A binder for this site must cover exposed hydrocarbon on a largely helical surface while accommodating the acidic and basic side chains beside it. The target is molybdopterin synthase subunit MoaD from Cytophaga, and the binder is a nanobody. All structures and binding effects here, however plausible, are computed rather than measured.

Target sequence: MKVHVFAALKDVMPAALELNATDIRTIRELKETLLLTYPDAVTLLNACRFSSEKEILPLEKEITDYENIFVIPPSSGG

Starting nanobody: QVQLQESGGGLVQAGGSLRLSCAAAGRTSSLAVMGWFRQAPGKEREFVGTMMLYNGRTYYADSVKGRFIISRDNAKNTVYLQMNSLKPEDTAVYYCAALRYDYATGEYELYWGQGTQVTVSS

In silico complex, binder last:
Amino acid sequence: MKVHVFAALKDVMPAALELNATDIRTIRELKETLLLTYPDAVTLLNACRFSSEKEILPLEKEITDYENIFVIPPSSGG
Amino acid sequence: QVQLQESGGGLVQAGGSLRLSCAAAGRTSSLAVMGWFRQAPGKEREFVGTMMLYNGRTYYADSVKGRFIISRDNAKNTVYLQMNSLKPEDTAVYYCAALRYDYATGEYELYWGQGTQVTVSS
């Protein structure tokens, strides 16, 4: 799956990531993987929401069938 | 708070093996993730691998995949890094890291160990 990050997150992690969906089953697992992989991003990632192309995804959402996940900082609504 | 103590570092010949340990103490009941980083002199800190503690799933950097294995001992709140087929390029200070989930704030807190030196001679 591809993970896309926006705004200030690009300063502390790659703007786009390819991750193995067989190792990451839920949004919570994705968030935890990103938090440890990119420790400089922890403060920003704690405040982020995760989305598909169509909707915000809760932490327990299973994502093995998703091609793209978007990481949205709280001030990006404009 | 969480305290992390690494051990097991040392000098080893190329091709050899070494096992690092990271013991967690303090507020460990809500630890979600533990993992390893390394930093060679003059270089930025590099991700090595991580383990999600509630299900044991692991994720590794490509440079160590197939050679390094993360395991754990839940009874001792300890995570291990088994390093096999070591190369001189693996020479670095190895740091344990942990994420604690704070249920009151809904946020993760990051903790670091003090590091243990691994030196691989050719």
């Amino acid at each position: 799956m591809k993970v896309h990050v926006f705004a200030a997150l690009k300063d502390v992690m790659p703007a786009a990531l390819e991750l193995n969906a067989t190792d990451i089953r839920t949004i919570r697992e994705l968030k935890e993987t990103l938090l440890l992989t990119y420790p400089d991003a922890v403060t920003l990632l704690n405040a982020c929401r995760f989305s598909s192309e169509k909707e915000i995804l809760p932490l327990e959402k299973e994502i093995t069938d998703y091609e793209n996940i978007f990481v949205i900082p709280p001030s990006s609504g404009g | 708070q969480v305290q992390l103590q690494e051990s097991g570092g040392g000098l080893v010949q190329a091709g050899g093996s070494l096992r690092l340990s990271c013991a967690a103490a303090g507020r460990t009941s809500s630890l979600a993730v533990m993992g390893w980083f390394r930093q060679a002199p003059g270089k930025e800190r590099e991700f090595v691998g991580t383990m999600m503690l509630y299900n044991g799933r692991t994720y590794y950097a490509d440079s160590v995949k197939g050679r390094f294995i993360i395991s754990r001992d839940n009874a001792k709140n300890t995570v291990y890094l088994q390093m096999n087929s070591l190369k001189p390029e693996d020479t670095a200070v190895y740091y344990c890291a942990a994420l604690r989930y704070d249920y009151a704030t809904g946020e993760y807190e990051l903790y670091w160990g003090q590091g243990t030196q691994v030196t691989v001679s050719s």

Numbering is sequential along each chain. Each design makes one substitution in the nanobody and is compared with the reference, the best design so far.

## Design 1: position 110

Problem: Leu110 in CDR3 rests against target Pro39 and Val42. What does Leu110 to Asp do?

Solution: Predicted binding is greatly reduced, and no reliable pose emerges. A carboxylate probably cannot shed its water cheaply against these nonpolar residues.

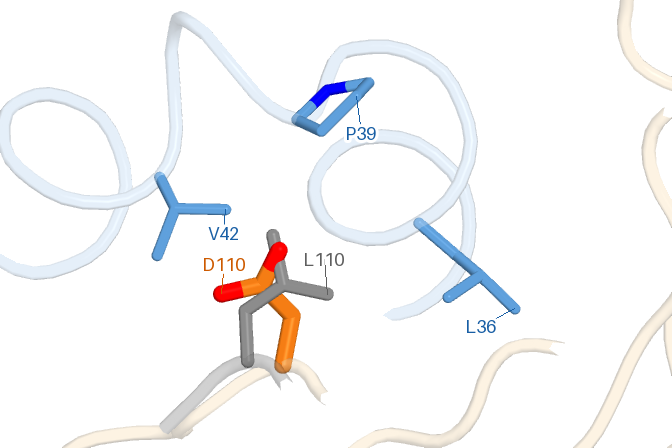
Leu110 to Asp near target Pro39 and Val42, with the old side chain gray, the new one orange and target residues blue. Each close-up shows one of several predicted models, with close polar atoms joined by dashes; the description keeps to bonds found in a majority of the models.

## Design 2: position 35

Problem: Gly35 in CDR1 grazes target Leu36. How does Gly35 to Tyr fare?

Solution: It ranks far lower, without a dependable pose. There may be no room for a ring here.

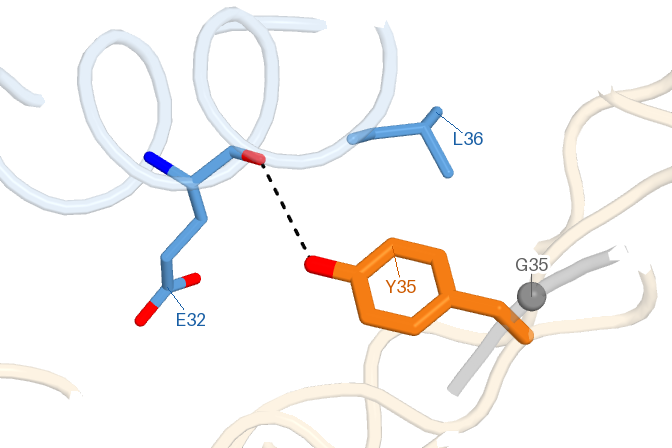
Gly35 to Tyr, with target Glu32 and Leu36.

## Design 3: position 35

Problem: What about Gly35 to Asn, beside the same target leucine?

Solution: This too falls far behind in the prediction, with its placement uncertain. Both results suggest a tight space that suits glycine.

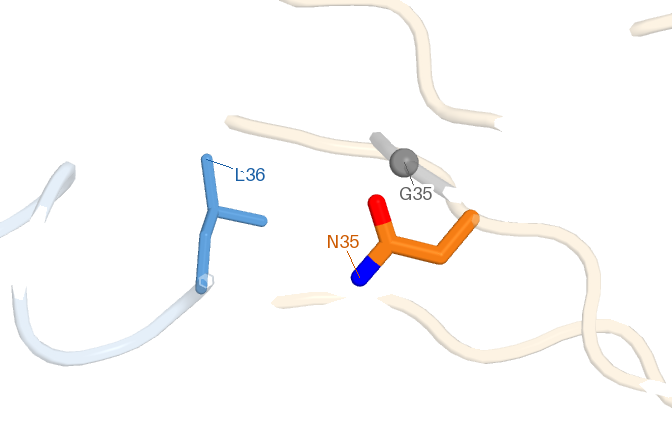
Gly35 to Asn, with target Leu36.

## Design 4: position 55

Problem: Asn55 in CDR2 hydrogen-bonds to target Glu29. What follows from Asn55 to Ser?

Solution: Predicted binding is improved, and this becomes the reference. Serine only brushes Glu29, so the hydrogen bond seems dispensable; the contacts do not explain the gain.

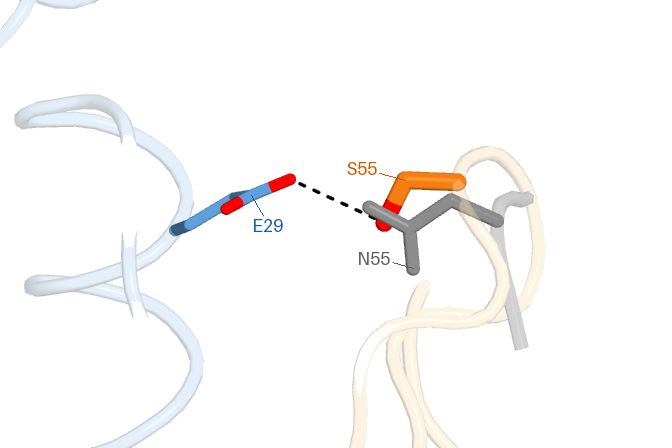
Asn55 to Ser, with target Glu29.

## Design 5: position 57

Problem: Arg57 in CDR2 forms a salt bridge with target Glu29 but lies against the like-charged target Arg25. How does Arg57 to Tyr rank?

Solution: About level, so arginine stays. Tyrosine settles against target Asp23 and Ile24. New packing and relief from repulsion may just offset the lost salt bridge.

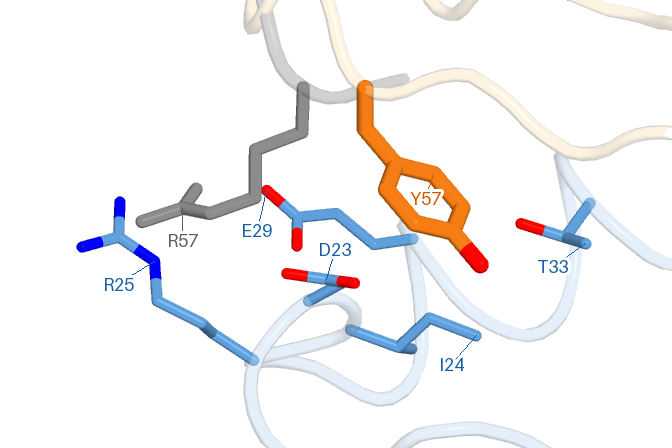
Arg57 to Tyr, with target Asp23, Ile24, Arg25 and Glu29.

## Design 6: position 108

Problem: Tyr108 in CDR3 lies against target Lys31, Glu32 and Leu35, hydrogen-bonds to Arg28 and Glu32, and makes a backbone hydrogen bond with Asn46. What does Tyr108 to Lys do?

Solution: It is predicted to be very harmful, and yields no trustworthy pose. Lysine lacks the broad ring and probably brings positive charge near target Arg28 and Lys31.

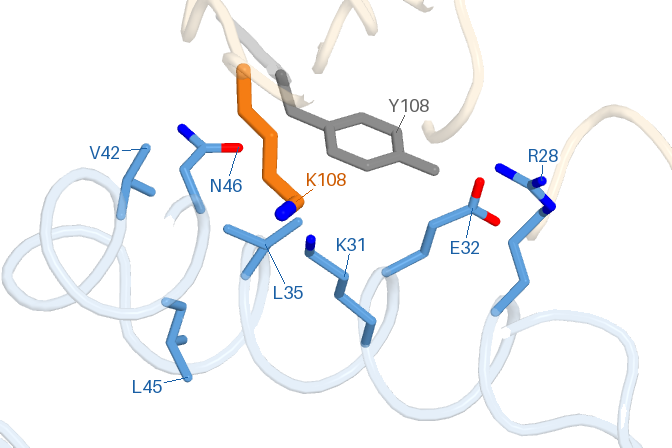
Tyr108 to Lys laid onto the earlier design's pose, with target Arg28, Lys31, Glu32 and Leu35.

## Design 7: position 99

Problem: Leu99 in CDR3 sits against target Leu35 and Leu36. What is the effect of Leu99 to Phe?

Solution: The design ranks lower. Phenylalanine touches both leucines and also reaches target Val42, so the flat ring presumably fits less comfortably despite its reach.

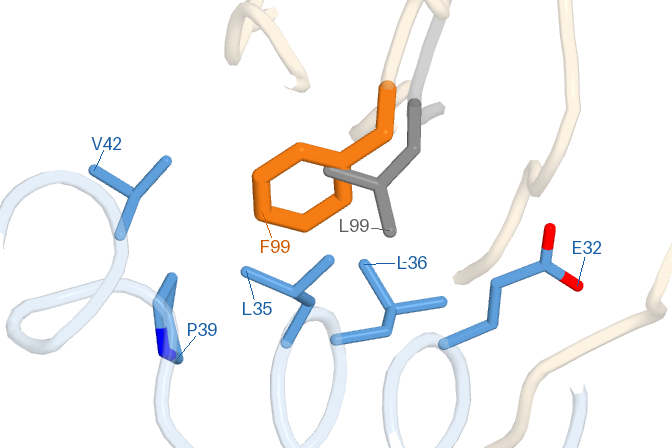
Leu99 to Phe, with target Leu35, Leu36 and Val42.

## Design 8: position 108

Problem: Tyr108 both packs and hydrogen-bonds around target Glu32. How does Tyr108 to Ile compare?

Solution: It comes out behind in the prediction. Isoleucine touches target Leu35, Val42 and Asn46 but makes none of those hydrogen bonds. Binder Tyr101 and Tyr103 gain bonds to target Lys31 and Glu32, respectively, apparently without making up the loss.

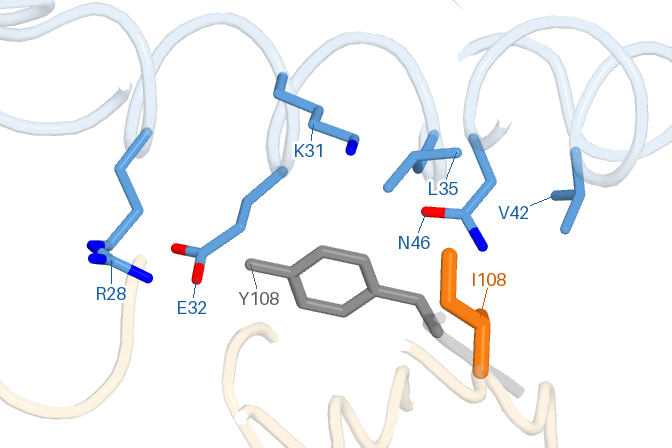
Tyr108 to Ile, with target Glu32, Leu35, Val42 and Asn46.

## Design 9: position 52

Problem: Met52 in CDR2 lies along target Glu29 and Thr33. What happens with Met52 to Asp?

Solution: Predicted binding is sharply reduced. Aspartate loses that packing and sits near target Glu29 and Glu32, which likely repel it.

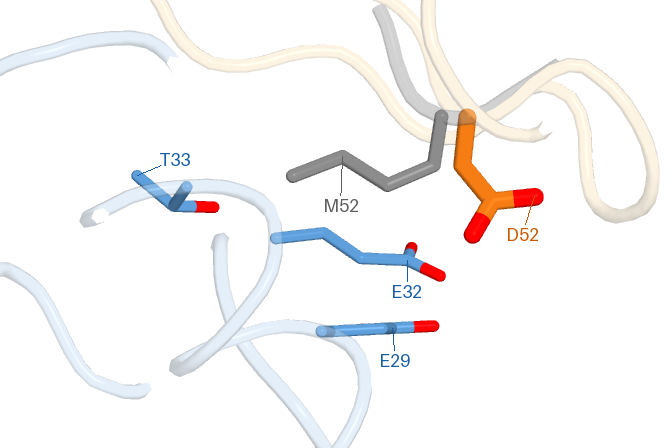
Met52 to Asp, with target Glu29, Glu32 and Thr33.

## Design 10: position 52

Problem: With methionine still against target Glu29 and Thr33, what does Met52 to Leu do?

Solution: It comes out ahead in the prediction and becomes the reference. Leucine lies against target Glu29 and Glu32. Glutamates have hydrocarbon stems, which a compact, uncharged side chain may cover well.

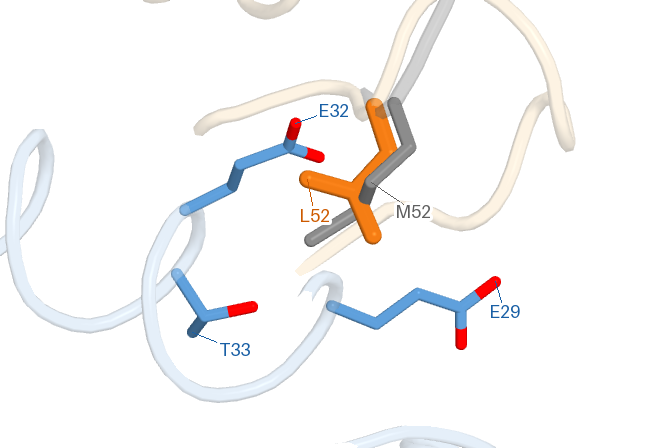
Met52 to Leu, with target Glu29, Glu32 and Thr33.

## Design 11: position 33

Problem: Val33 in CDR1 contacts target Glu32 and Leu36. How does Val33 to Ala fare?

Solution: Predicted binding is essentially unchanged, and valine stays. Alanine only skims Leu36, but binder Ala32 and Leu99 now meet target Glu32, perhaps compensating.

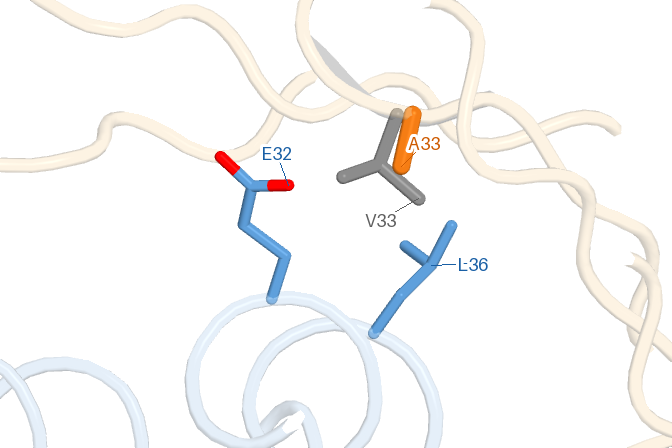
Val33 to Ala, with target Glu32 and Leu36.

## Design 12: position 57

Problem: In the present reference, Arg57 touches target Asp23, hydrogen-bonds to the Thr22 backbone and remains near Arg25. What does Arg57 to Tyr do here?

Solution: It ranks higher and is carried forward. Tyrosine covers target Asp23, Ile24 and Thr33, while binder Tyr59 gains target Thr37. Unlike in design 5, arginine has no salt bridge to give up, which may explain the difference.

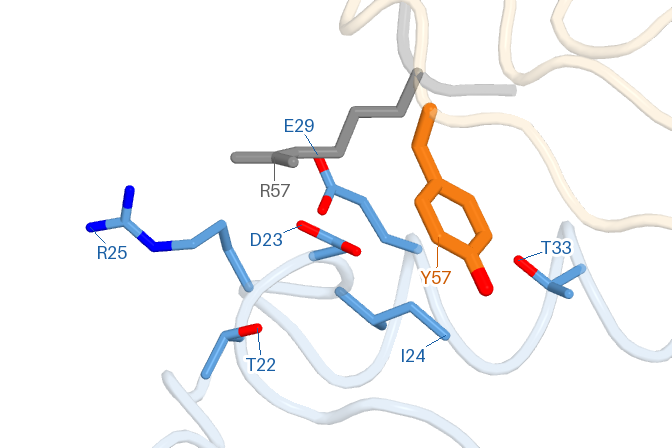
Arg57 to Tyr, with target Thr22, Asp23, Ile24, Arg25 and Thr33.

## Design 13: position 108

Problem: Tyr108 retains its packing and its hydrogen bonds to target Arg28, Glu32 and Asn46. What comes of Tyr108 to Asn?

Solution: The design ranks much lower. Asparagine keeps only target Leu35, and binder Leu52, Tyr57 and Tyr59 also lose contacts. A short amide seems unable to replace either the ring's surface or the hydroxyl's reach.

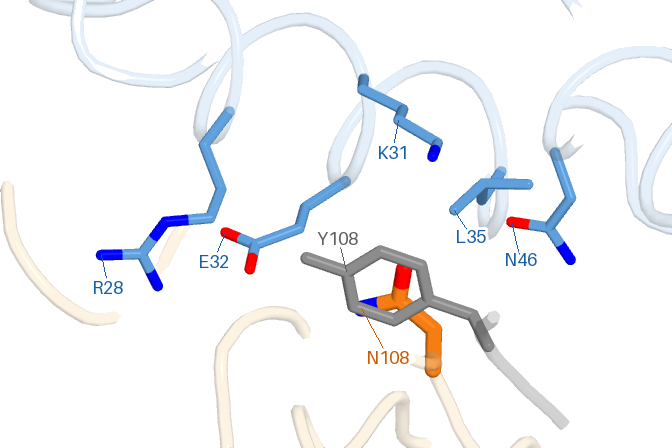
Tyr108 to Asn, with target Arg28, Glu32, Leu35 and Asn46.

## Design 14: position 55

Problem: Ser55 is at the edge of contact with target Glu29. What does Ser55 to Asp do?

Solution: It is predicted to be very harmful. Aspartate forms a salt bridge with target Arg25 but sits near Glu29, and binder Tyr108 loses its bond to target Arg28. Repulsion and disturbed contacts probably outweigh the new ion pair.

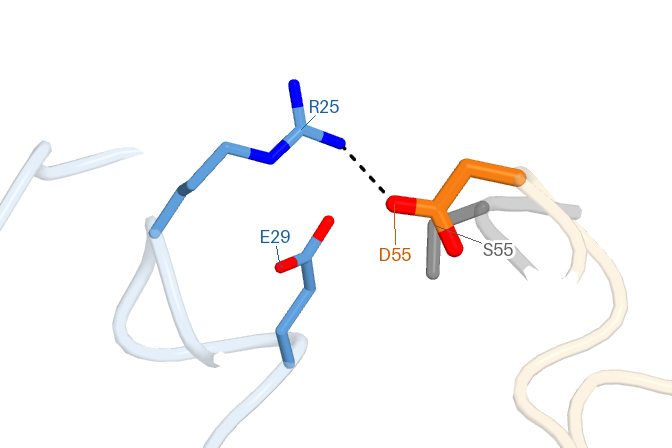
Ser55 to Asp, with target Arg25 and Glu29.

## Design 15: position 97

Problem: Ala97 in CDR3 lightly touches target Leu36. How does Ala97 to Leu rank?

Solution: It ties with the reference, which stands. Leucine reaches target Leu36 and Pro39, but binder Phe37 loses Leu36, suggesting that packing is mostly redistributed.

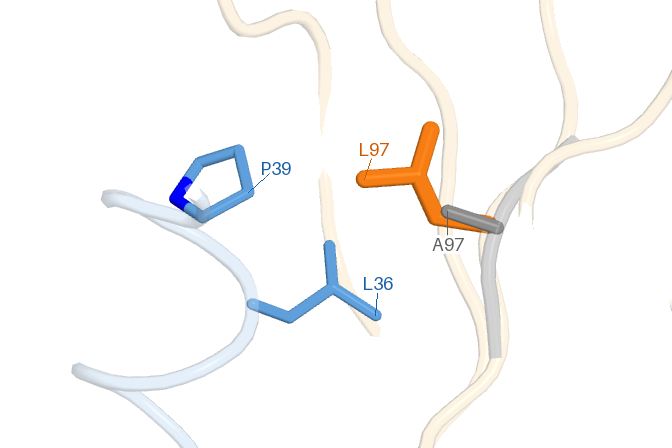
Ala97 to Leu, with target Leu36 and Pro39.

## Design 16: position 110

Problem: Leu110 now rests on target Pro39. What is the effect of Leu110 to Pro?

Solution: Predicted binding is reduced. Proline meets target Val42 instead of Pro39; its shorter reach or constrained backbone may be responsible.

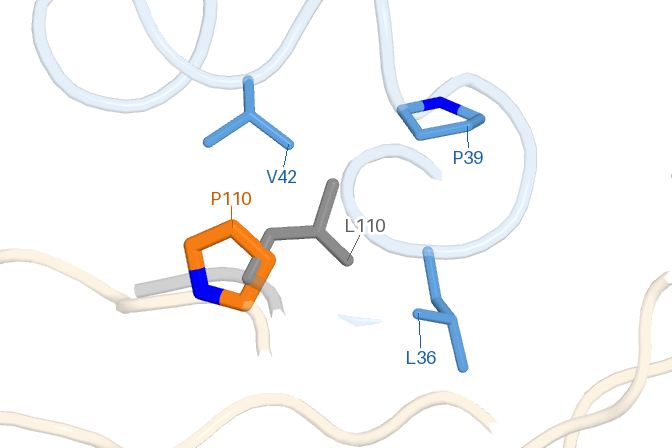
Leu110 to Pro, with target Pro39 and Val42.

## Design 17: position 97

Problem: Ala97 has only its faint contact with target Leu36. What about Ala97 to Gly?

Solution: It is predicted to be harmless but no better, so alanine stays. Glycine also grazes Leu36, and the methyl group seems to contribute little.

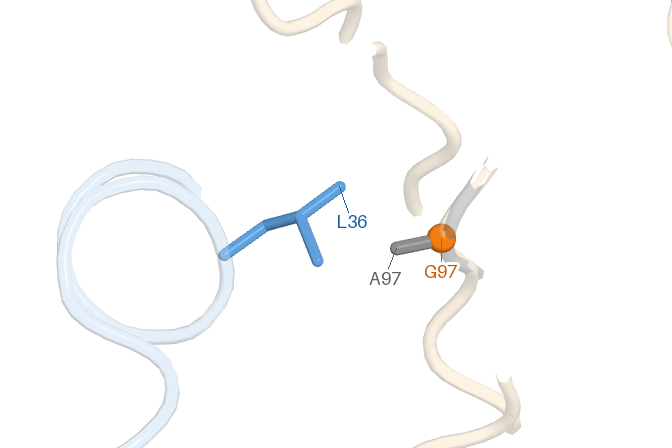
Ala97 to Gly, with target Leu36.

## Design 18: position 110

Problem: With leucine against target Pro39, how does Leu110 to Tyr fare?

Solution: It comes out far behind in the prediction. Tyrosine touches target Leu35, Leu36, Pro39 and Val42 and hydrogen-bonds to the Leu35 backbone, while binder Tyr57 loses target Thr33. These contacts do not readily explain the drop, though the bulky ring may shift the fit.

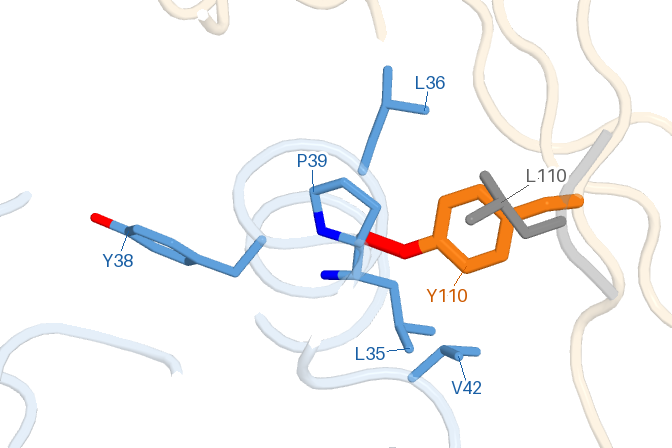
Leu110 to Tyr, with target Leu35, Leu36, Pro39 and Val42.

## Design 19: position 99

Problem: Leu99 still sits against target Leu35 and Leu36. What does Leu99 to Thr do?

Solution: It ranks lower. Threonine scarcely reaches either leucine and is probably too short and polar. Together with the phenylalanine result, this suggests that size and shape both matter here.

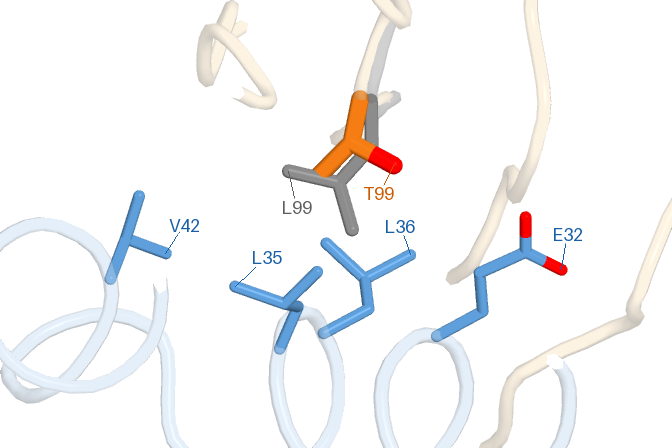
Leu99 to Thr, with target Leu35 and Leu36.

## What the target asks of a binder

The best design is design 12, which carries Asn55 to Ser, Met52 to Leu and Arg57 to Tyr. It ranks far higher than the start, and its interface is predicted with confidence.

Final nanobody: QVQLQESGGGLVQAGGSLRLSCAAAGRTSSLAVMGWFRQAPGKEREFVGTMLLYSGYTYYADSVKGRFIISRDNAKNTVYLQMNSLKPEDTAVYYCAALRYDYATGEYELYWGQGTQVTVSS

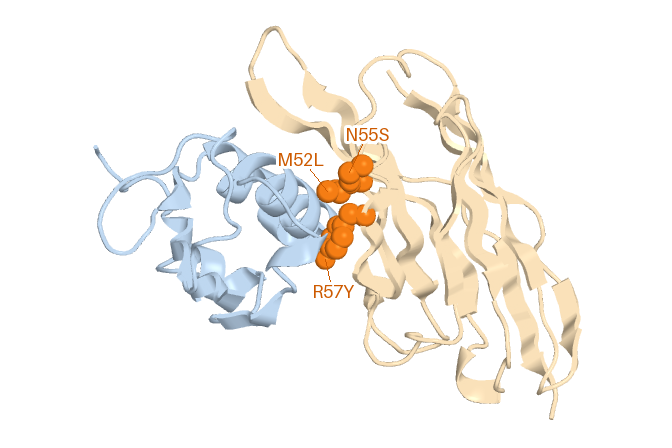
The final complex, with the target pale blue, the binder pale orange and the side chains that differ from the start as orange spheres.

The predictions favor closely fitted cover for target Leu35, Leu36 and Pro39. Leucine suits binder positions 99 and 110 better than any replacement tried. Binder Phe37, Thr50 and Trp112 also line this patch but were not varied. Position 35 prefers glycine, whereas 97 tolerates glycine or leucine and 33 tolerates alanine.

At the charged border, the predictions favor tyrosine at 108, where it combines packing with hydrogen bonds to target Arg28 and Glu32. In CDR2 they favor uncharged residues: leucine at 52 against the target's glutamates, serine at 55 and, with those in place, tyrosine at 57 against target Asp23, Ile24 and Thr33.

They argue against aspartate at 52, 55 or 110, aromatic rings at 35, 99 or 110, and replacing Tyr108. An added contact or salt bridge does not by itself improve predicted binding.